The target is UPF0145 protein SAMN05444716_10488 from Streptomyces, possibly one domain of it.

Target sequence: MDIEDFGGGPSAEAEVLVVTTDDVPGRRVARVVGEVFGLTVRSRNLGSQIGSGIKSMFGGELRGLSKTLAETRAQAVERLIEQARARGANAVLAMRYEVSTADFGTEVCAYGTAVVLVDADS

Starting nanobody, numbered sequentially like the target: QVQLVESGGGLVRTGGSLRLSCAASGSDFYGWRAKWYRQAPGLQREWIATITLSGKTTYASSVEGRFTGSRENEETVYLYLNNLEPEDTAVYYCEVRDLLGLQSYWGQGTQVTVSS

This is the structural model for those sequences.
């Protein structure tokens, strides 16, 4: 189902619904488009970024780093949404994150199943 | 709880400019895209711009070239209204949604009035 943007013209962007569940109450899958994903990599300079070195030495929560990782997840989801929209999907089901840390930095991949949802009684 | 504040409306003459702002924050509100809408009296609400988390913008054809959206940071977006005309008179709304959320949040709106 195309979720309408109120008042939108031909250039209006369709919304893509993202959930971690296999279904959405009141909706059914009319078509499975396939897997979609979004990748984001943050650089290794996290330790110099926010004074977090002192906090990590004492074992407390690294709040600046936590915020940065949350933002990195949001960016990955945005890229996943862009891929889903480009392939004609209006939703992504069973979305998951994969997070890894390497010499280049922290990689976050959001992935899931792109589908077209319609109202269950249609 | 999401806190959403719109501002920047006012009265301007034809050809004038305004900057609208939309500031949103809240616990568990980590990344969002904004959409700007407007509604003139007696008309349907009209989508006019989208600003993504990364700062990409798209516009309705009615305002493209005159209005410019931008993201200042994770909590604030702007809409620059340039070369305003009386037909741009409306209440302007910011609608935000967390990228994983199902809930849209709307501001109360900010009045823009363009006199001839």
């Amino acid at each position: 189902m195309d979720i309408e943007d109120f008042g939108g013209g031909p250039s209006a962007e369709a919304e893509v619904l993202v959930v971690t569940t296999d279904d959405v109450p009141g909706r059914r899958v009319a078509r499975v488009v396939g897997e979609v994903f979004g990748l984001t990599v943050r650089s290794r300079n996290l330790g110099s970024q926010i004074g977090s070195g002192i906090k990590s030495m004492f074992g407390g929560e690294l709040r600046g780093l936590s915020k940065t990782l949350a933002e990195t997840r949001a960016q990955a989801v945005e890229r996943l949404i862009e891929q889903a929209r480009a392939r004609g999907a209006n939703a992504v089901l069973a979305m998951r994150y994969e997070v890894s840390t390497a010499d280049f930095g922290t990689e976050v991949c959001a992935y899931g199943t792109a589908v077209v949802l319609v109202d269950a009684d249609s | 709880q999401v806190q959403l504040v719109e501002s920047g409306g006012g009265l301007v003459r034809t050809g004038g400019s305004l900057r609208l702002s939309c500031a949103a924050s809240g616990s568990d509100f980590y990344g969002w895209r904004a959409k700007w809408y407007r509604q003139a009296p007696g008309l349907q609400r009209e989508w006019i711009a989208t600003i993504t988390l990364s700062g990409k913008t798209t516009y309705a054809s009615s305002v493209e070239g005159r209005f410019t959206g931008s993201r200042e940071n994770e909590e604030t977006v702007y809409l620059y209204l340039n070369n305003l005309e009386p037909e741009d008179t409306a209440v302007y709304y910011c609608e935000v949604r967390d990228l994983l959320g199902l809930q849209s949040y709307w501001g109360q709106g900010t009045q823009v009035t363009v006199s001839s």

Every structure and outcome here is a computed prediction, not a measurement.

## Mutant 1

The binder's E95, in CDR3, has no steady target contact. Does E to R at position 95 weaken or strengthen the predicted grip?

Result: It weakens it. No reliable pose emerges to explain why, and the starting design remains the baseline.

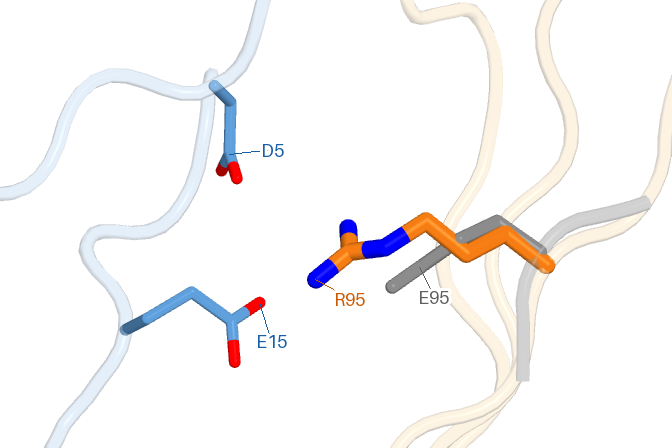
E to R at position 95, overlaid on the earlier pose, with target D5 and E15; close-ups show old side chains gray, new ones orange and target residues blue. Each close-up shows one of several predicted models, with close polar atoms joined by dashes; the text follows the consensus of the predictions, so the two can differ.

## Mutant 2

The binder's R33 forms a salt bridge with target E15, K35 with D5 and E15, and K56 with E82. Would R to Y at position 33, K to D at 35 and K to T at 56 leave predicted binding unaffected?

Result: No, it drops, and the pose is uncertain. Losing three positive charges against an acidic surface probably hurts, though no single mutation can be blamed.

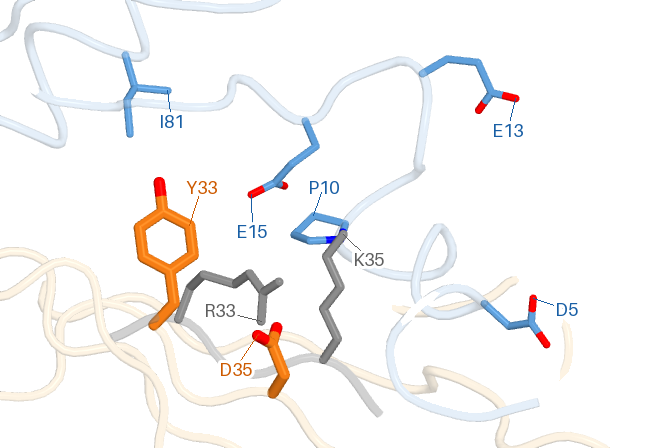
The mutations at 33 and 35, with target D5, E13 and E15.

## Mutant 3

In CDR3, L102 rests against target L17. With L to I at position 102, would the modelled hold be firmer?

Result: No, less firm. Both side chains are hydrophobic, and without a trustworthy pose the loss goes unexplained.

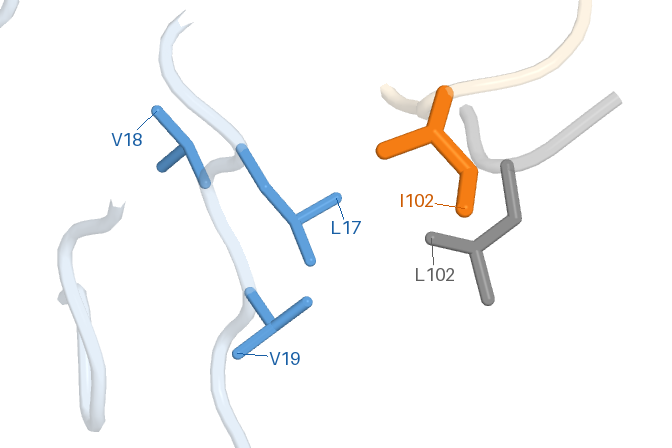
L to I at position 102, with target L17, V18 and V19.

## Mutant 4

In CDR2, L53 lies against target A74 and Q75, its backbone hydrogen-bonded to E78. What does L to I at position 53 do to the predicted grip?

Result: It weakens it, leaving no dependable pose. Isoleucine branches nearer the backbone and may fit this helix less well.

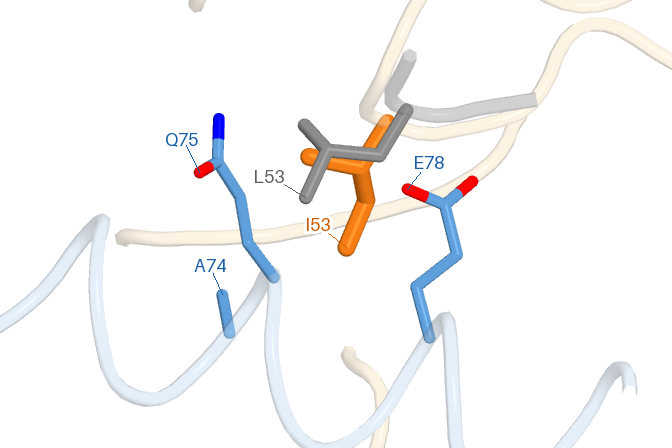
L to I at position 53, with target A74, Q75 and E78.

## Mutant 5

The neighbouring T52 hydrogen-bonds to target E78. Is predicted binding indifferent to T to F at position 52?

Result: No, it falls, and the binder cannot be placed confidently. A rigid, nonpolar ring probably suits this charged patch poorly.

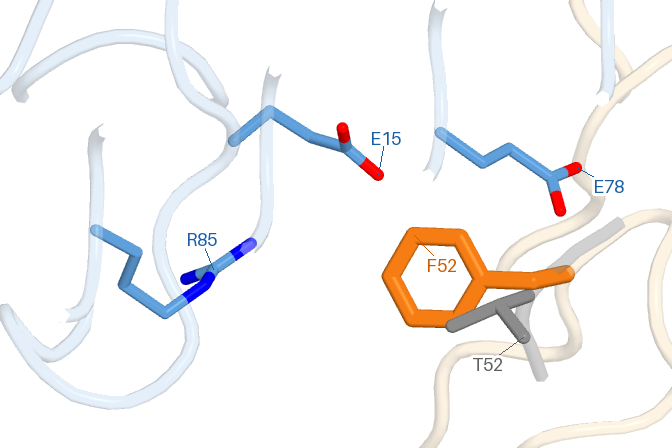
T to F at position 52, with target E15, E78 and R85.

## Mutant 6

The binder's F29 has no steady contact, S54 hydrogen-bonds to target E78, and L102 touches L17. Would F to L at position 29, S to E at 54 and L to H at 102 tighten the modelled hold?

Result: Yes, and this becomes the baseline. E54 pairs with target R79 and hydrogen-bonds to Q75, despite E78's like charge nearby. H102 meets target V18, while L29 makes no steady contact.

The pose also shifts: binder Y30 gains K67 and E71, R33 pairs with E78, and L100 leaves V18, V77 and M95. The new salt bridges may help, but the three mutations share the credit.

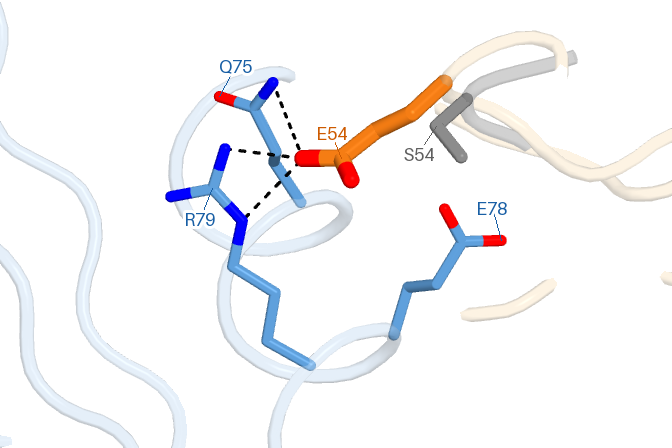
S to E at position 54, with target Q75, E78 and R79.

## Mutant 7

In CDR3, L100 now sits against target R73 and A74. Does L to V at position 100 loosen or tighten the predicted grip?

Result: It loosens it. Valine keeps only A74, apparently too short to reach R73.

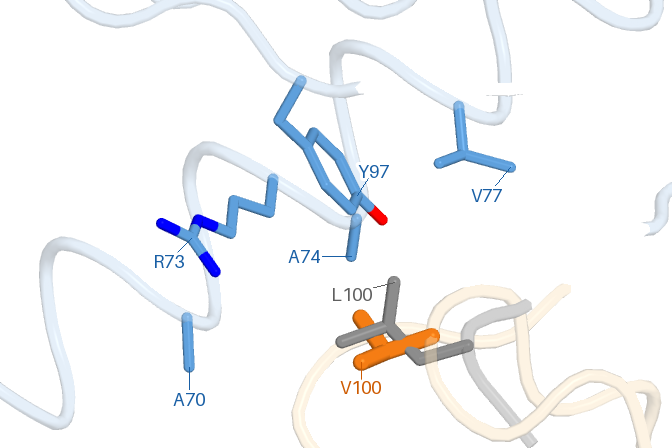
L to V at position 100, with target A70, R73 and A74.

## Mutant 8

The binder's E95 still lacks a steady partner. On the current baseline, would E to R at position 95 leave predicted binding unchanged?

Result: No, it rises, and the mutation is kept. R95 forms a salt bridge with target D5, and binder R97 gains contact with F6. This mutation hurt the starting design, so its value evidently depends on context, perhaps the shifted pose.

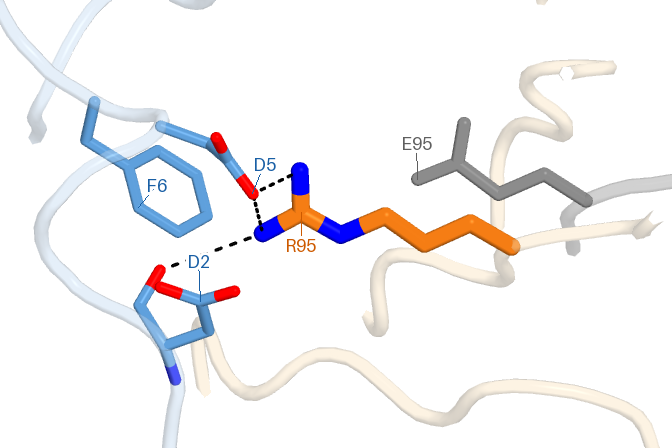
E to R at position 95, with target D2, D5 and F6.

## Mutant 9

The binder's R33 pairs with target E15, E78 and E82. K35 and R97 also pair with E15, hydrogen-bonding to the backbones of E13 and V16 respectively. Would R to K at position 33, K to R at 35 and R to L at 97 give a firmer modelled hold?

Result: No, a far weaker one. K33 keeps only the E15 bridge, R35 largely preserves lysine's bonds, and L97 merely touches E15. The lost polar bonds are a likely cause, though no mutation is isolated.

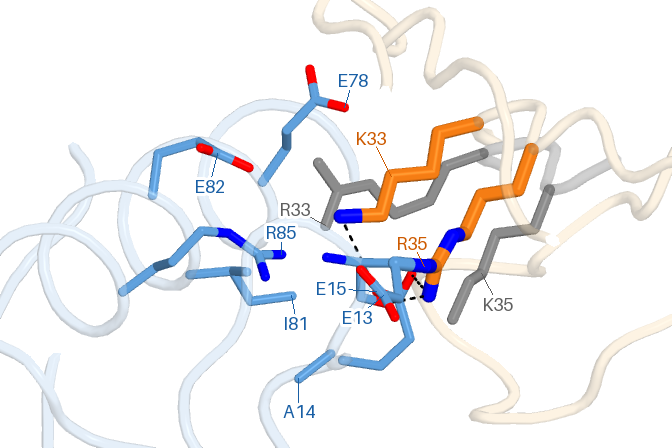
The mutations at 33 and 35, with target E13, E15, E78 and E82.

## Mutant 10

In CDR1, Y30 lies across target K67, A70 and E71. Is the predicted grip weaker or stronger after Y to E at position 30?

Result: Much weaker, with no credible pose. Glutamate gives up the broad ring and may be repelled by target E71.

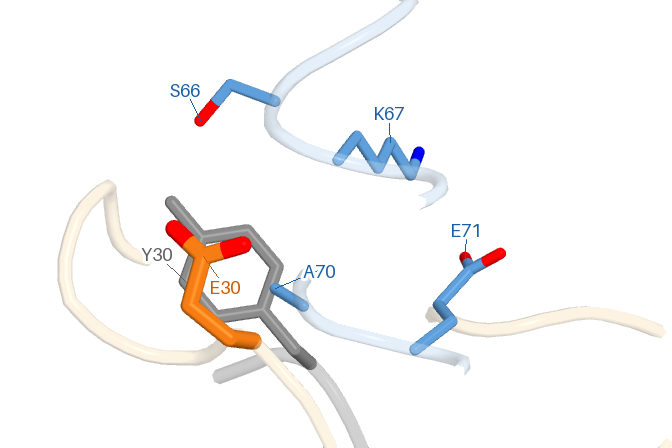
Y to E at position 30, with target K67, A70 and E71.

## Mutant 11

The baseline's L100 contacts target A70, R73 and A74. Would L to R at position 100 leave predicted binding as it is?

Result: No, it drops sharply, and the pose is unresolved. A positive charge probably sits badly between small nonpolar residues and target R73.

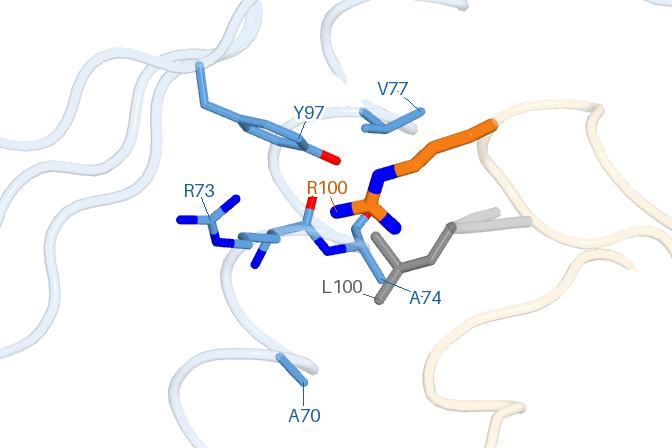
L to R at position 100, overlaid on the earlier pose, with target A70, R73 and A74.

## Mutant 12

The binder's T52 retains its hydrogen bond to target E78. Would T to D at position 52 make the modelled hold firmer?

Result: No, far less firm. No reliable pose appears, but repulsion from target E78 and E82 is plausible.

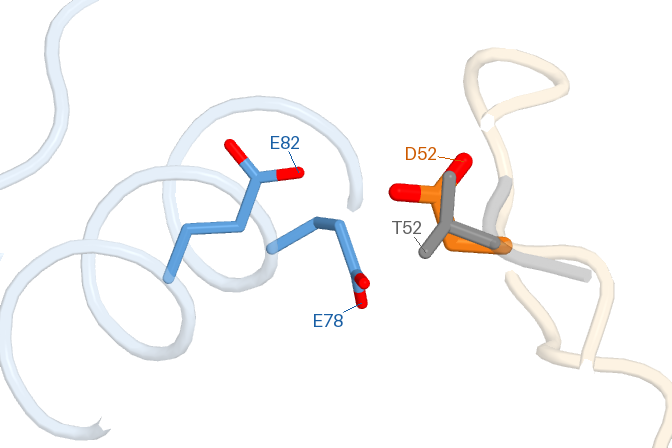
T to D at position 52, with target E78 and E82.

## Mutant 13

Again the baseline has T52 bonded to target E78. Does T to K at position 52 weaken or strengthen the predicted grip?

Result: Neither, it is essentially unchanged, and threonine stays. K52 pairs with target E82 but approaches the positive R85, while binder E54 loses its hydrogen bonds to Q75 and E78. Gains and losses seem to cancel.

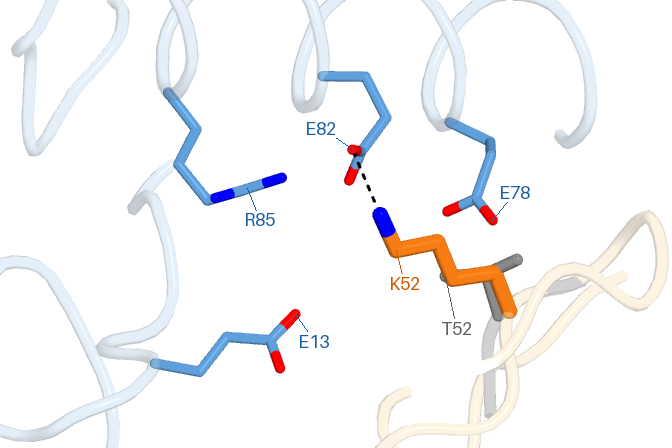
T to K at position 52, with target E78, E82 and R85.

## Mutant 14

In CDR3, S104 only grazes target F6. Is predicted binding unaffected by S to V at position 104?

Result: No, it rises, giving a new baseline. Valine settles against F6, probably offering the ring a better nonpolar surface.

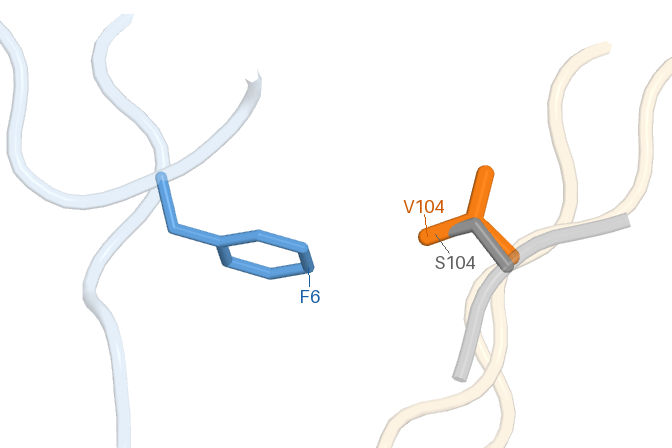
S to V at position 104, with target F6.

## Mutant 15

The binder's K35 pairs with target E15 and hydrogen-bonds to E13's backbone. With K to N at position 35, would the modelled hold be firmer?

Result: No, about as firm, and lysine stays. N35 hydrogen-bonds to E15, while binder R97 and V104 lose F6. The charge may be dispensable because binder R95 and R97 also engage E15.

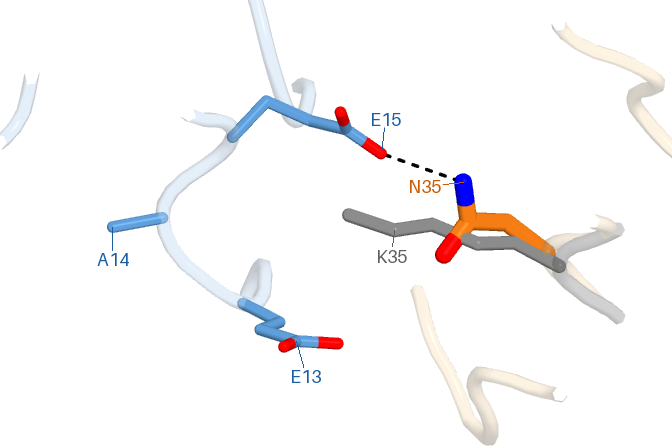
K to N at position 35, with target E13, A14 and E15.

## Mutant 16

The baseline's V104 rests on target F6. Does V to H at position 104 loosen or tighten the predicted grip?

Result: It loosens it. H104 touches target E15 instead. Binder R95 loses its E15 bridge and touches D2, R97 loses F6, and L99 loses A74. The larger, more polar ring may unsettle CDR3.

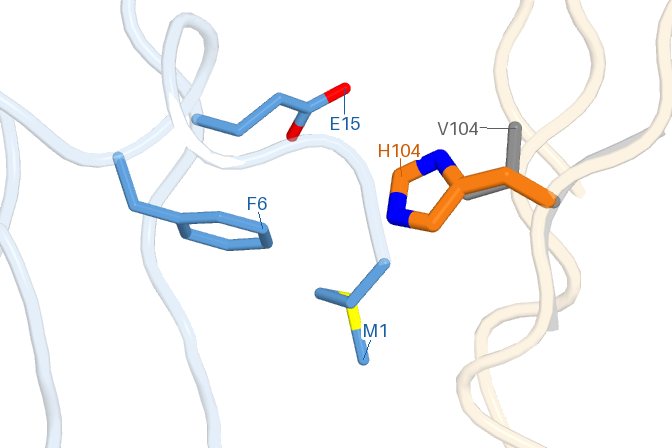
V to H at position 104, with target M1, F6 and E15.

## What the target wants

Mutant 14 is the best design, carrying L29, E54, R95, H102 and V104. Its predicted binding is far better than the start's, and its modelled interface is moderately confident.

Final sequence: QVQLVESGGGLVRTGGSLRLSCAASGSDLYGWRAKWYRQAPGLQREWIATITLEGKTTYASSVEGRFTGSRENEETVYLYLNNLEPEDTAVYYCRVRDLLGHQVYWGQGTQVTVSS

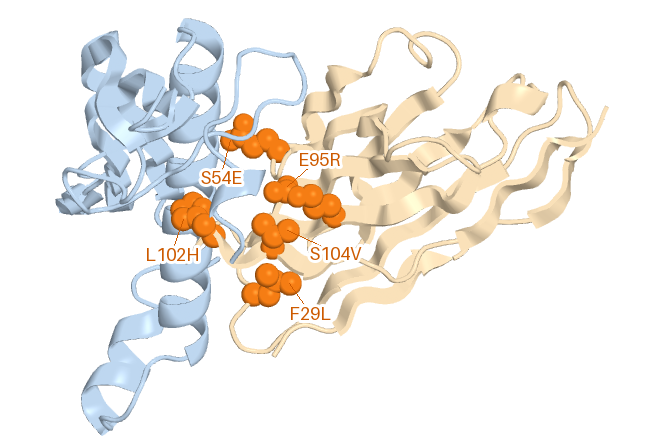
The final complex, target pale blue and binder pale orange, with side chains that differ from the start as orange spheres.

Along the target's helix, the predictions favor the binder's aromatic Y30 over K67, A70 and E71, with leucines at 53 and 100 flanking A74. They favor threonine at 52 beside target E78, though lysine is tolerated. Binder E54 pairs with R79, but was never tested alone.

Against the target's acids, they favor positive side chains: binder R33 and K56 at E82, and K35, R95 and R97 at E15. Position 35 also accepts asparagine, and R95 helps only in the later design. Target F6 is best met by a small hydrophobic valine at 104.

The predictions argue against acids at binder positions 30 and 52, phenylalanine at 52, isoleucine at 53 or 102, valine or arginine at 100, histidine at 104, and stripping several positive charges at once.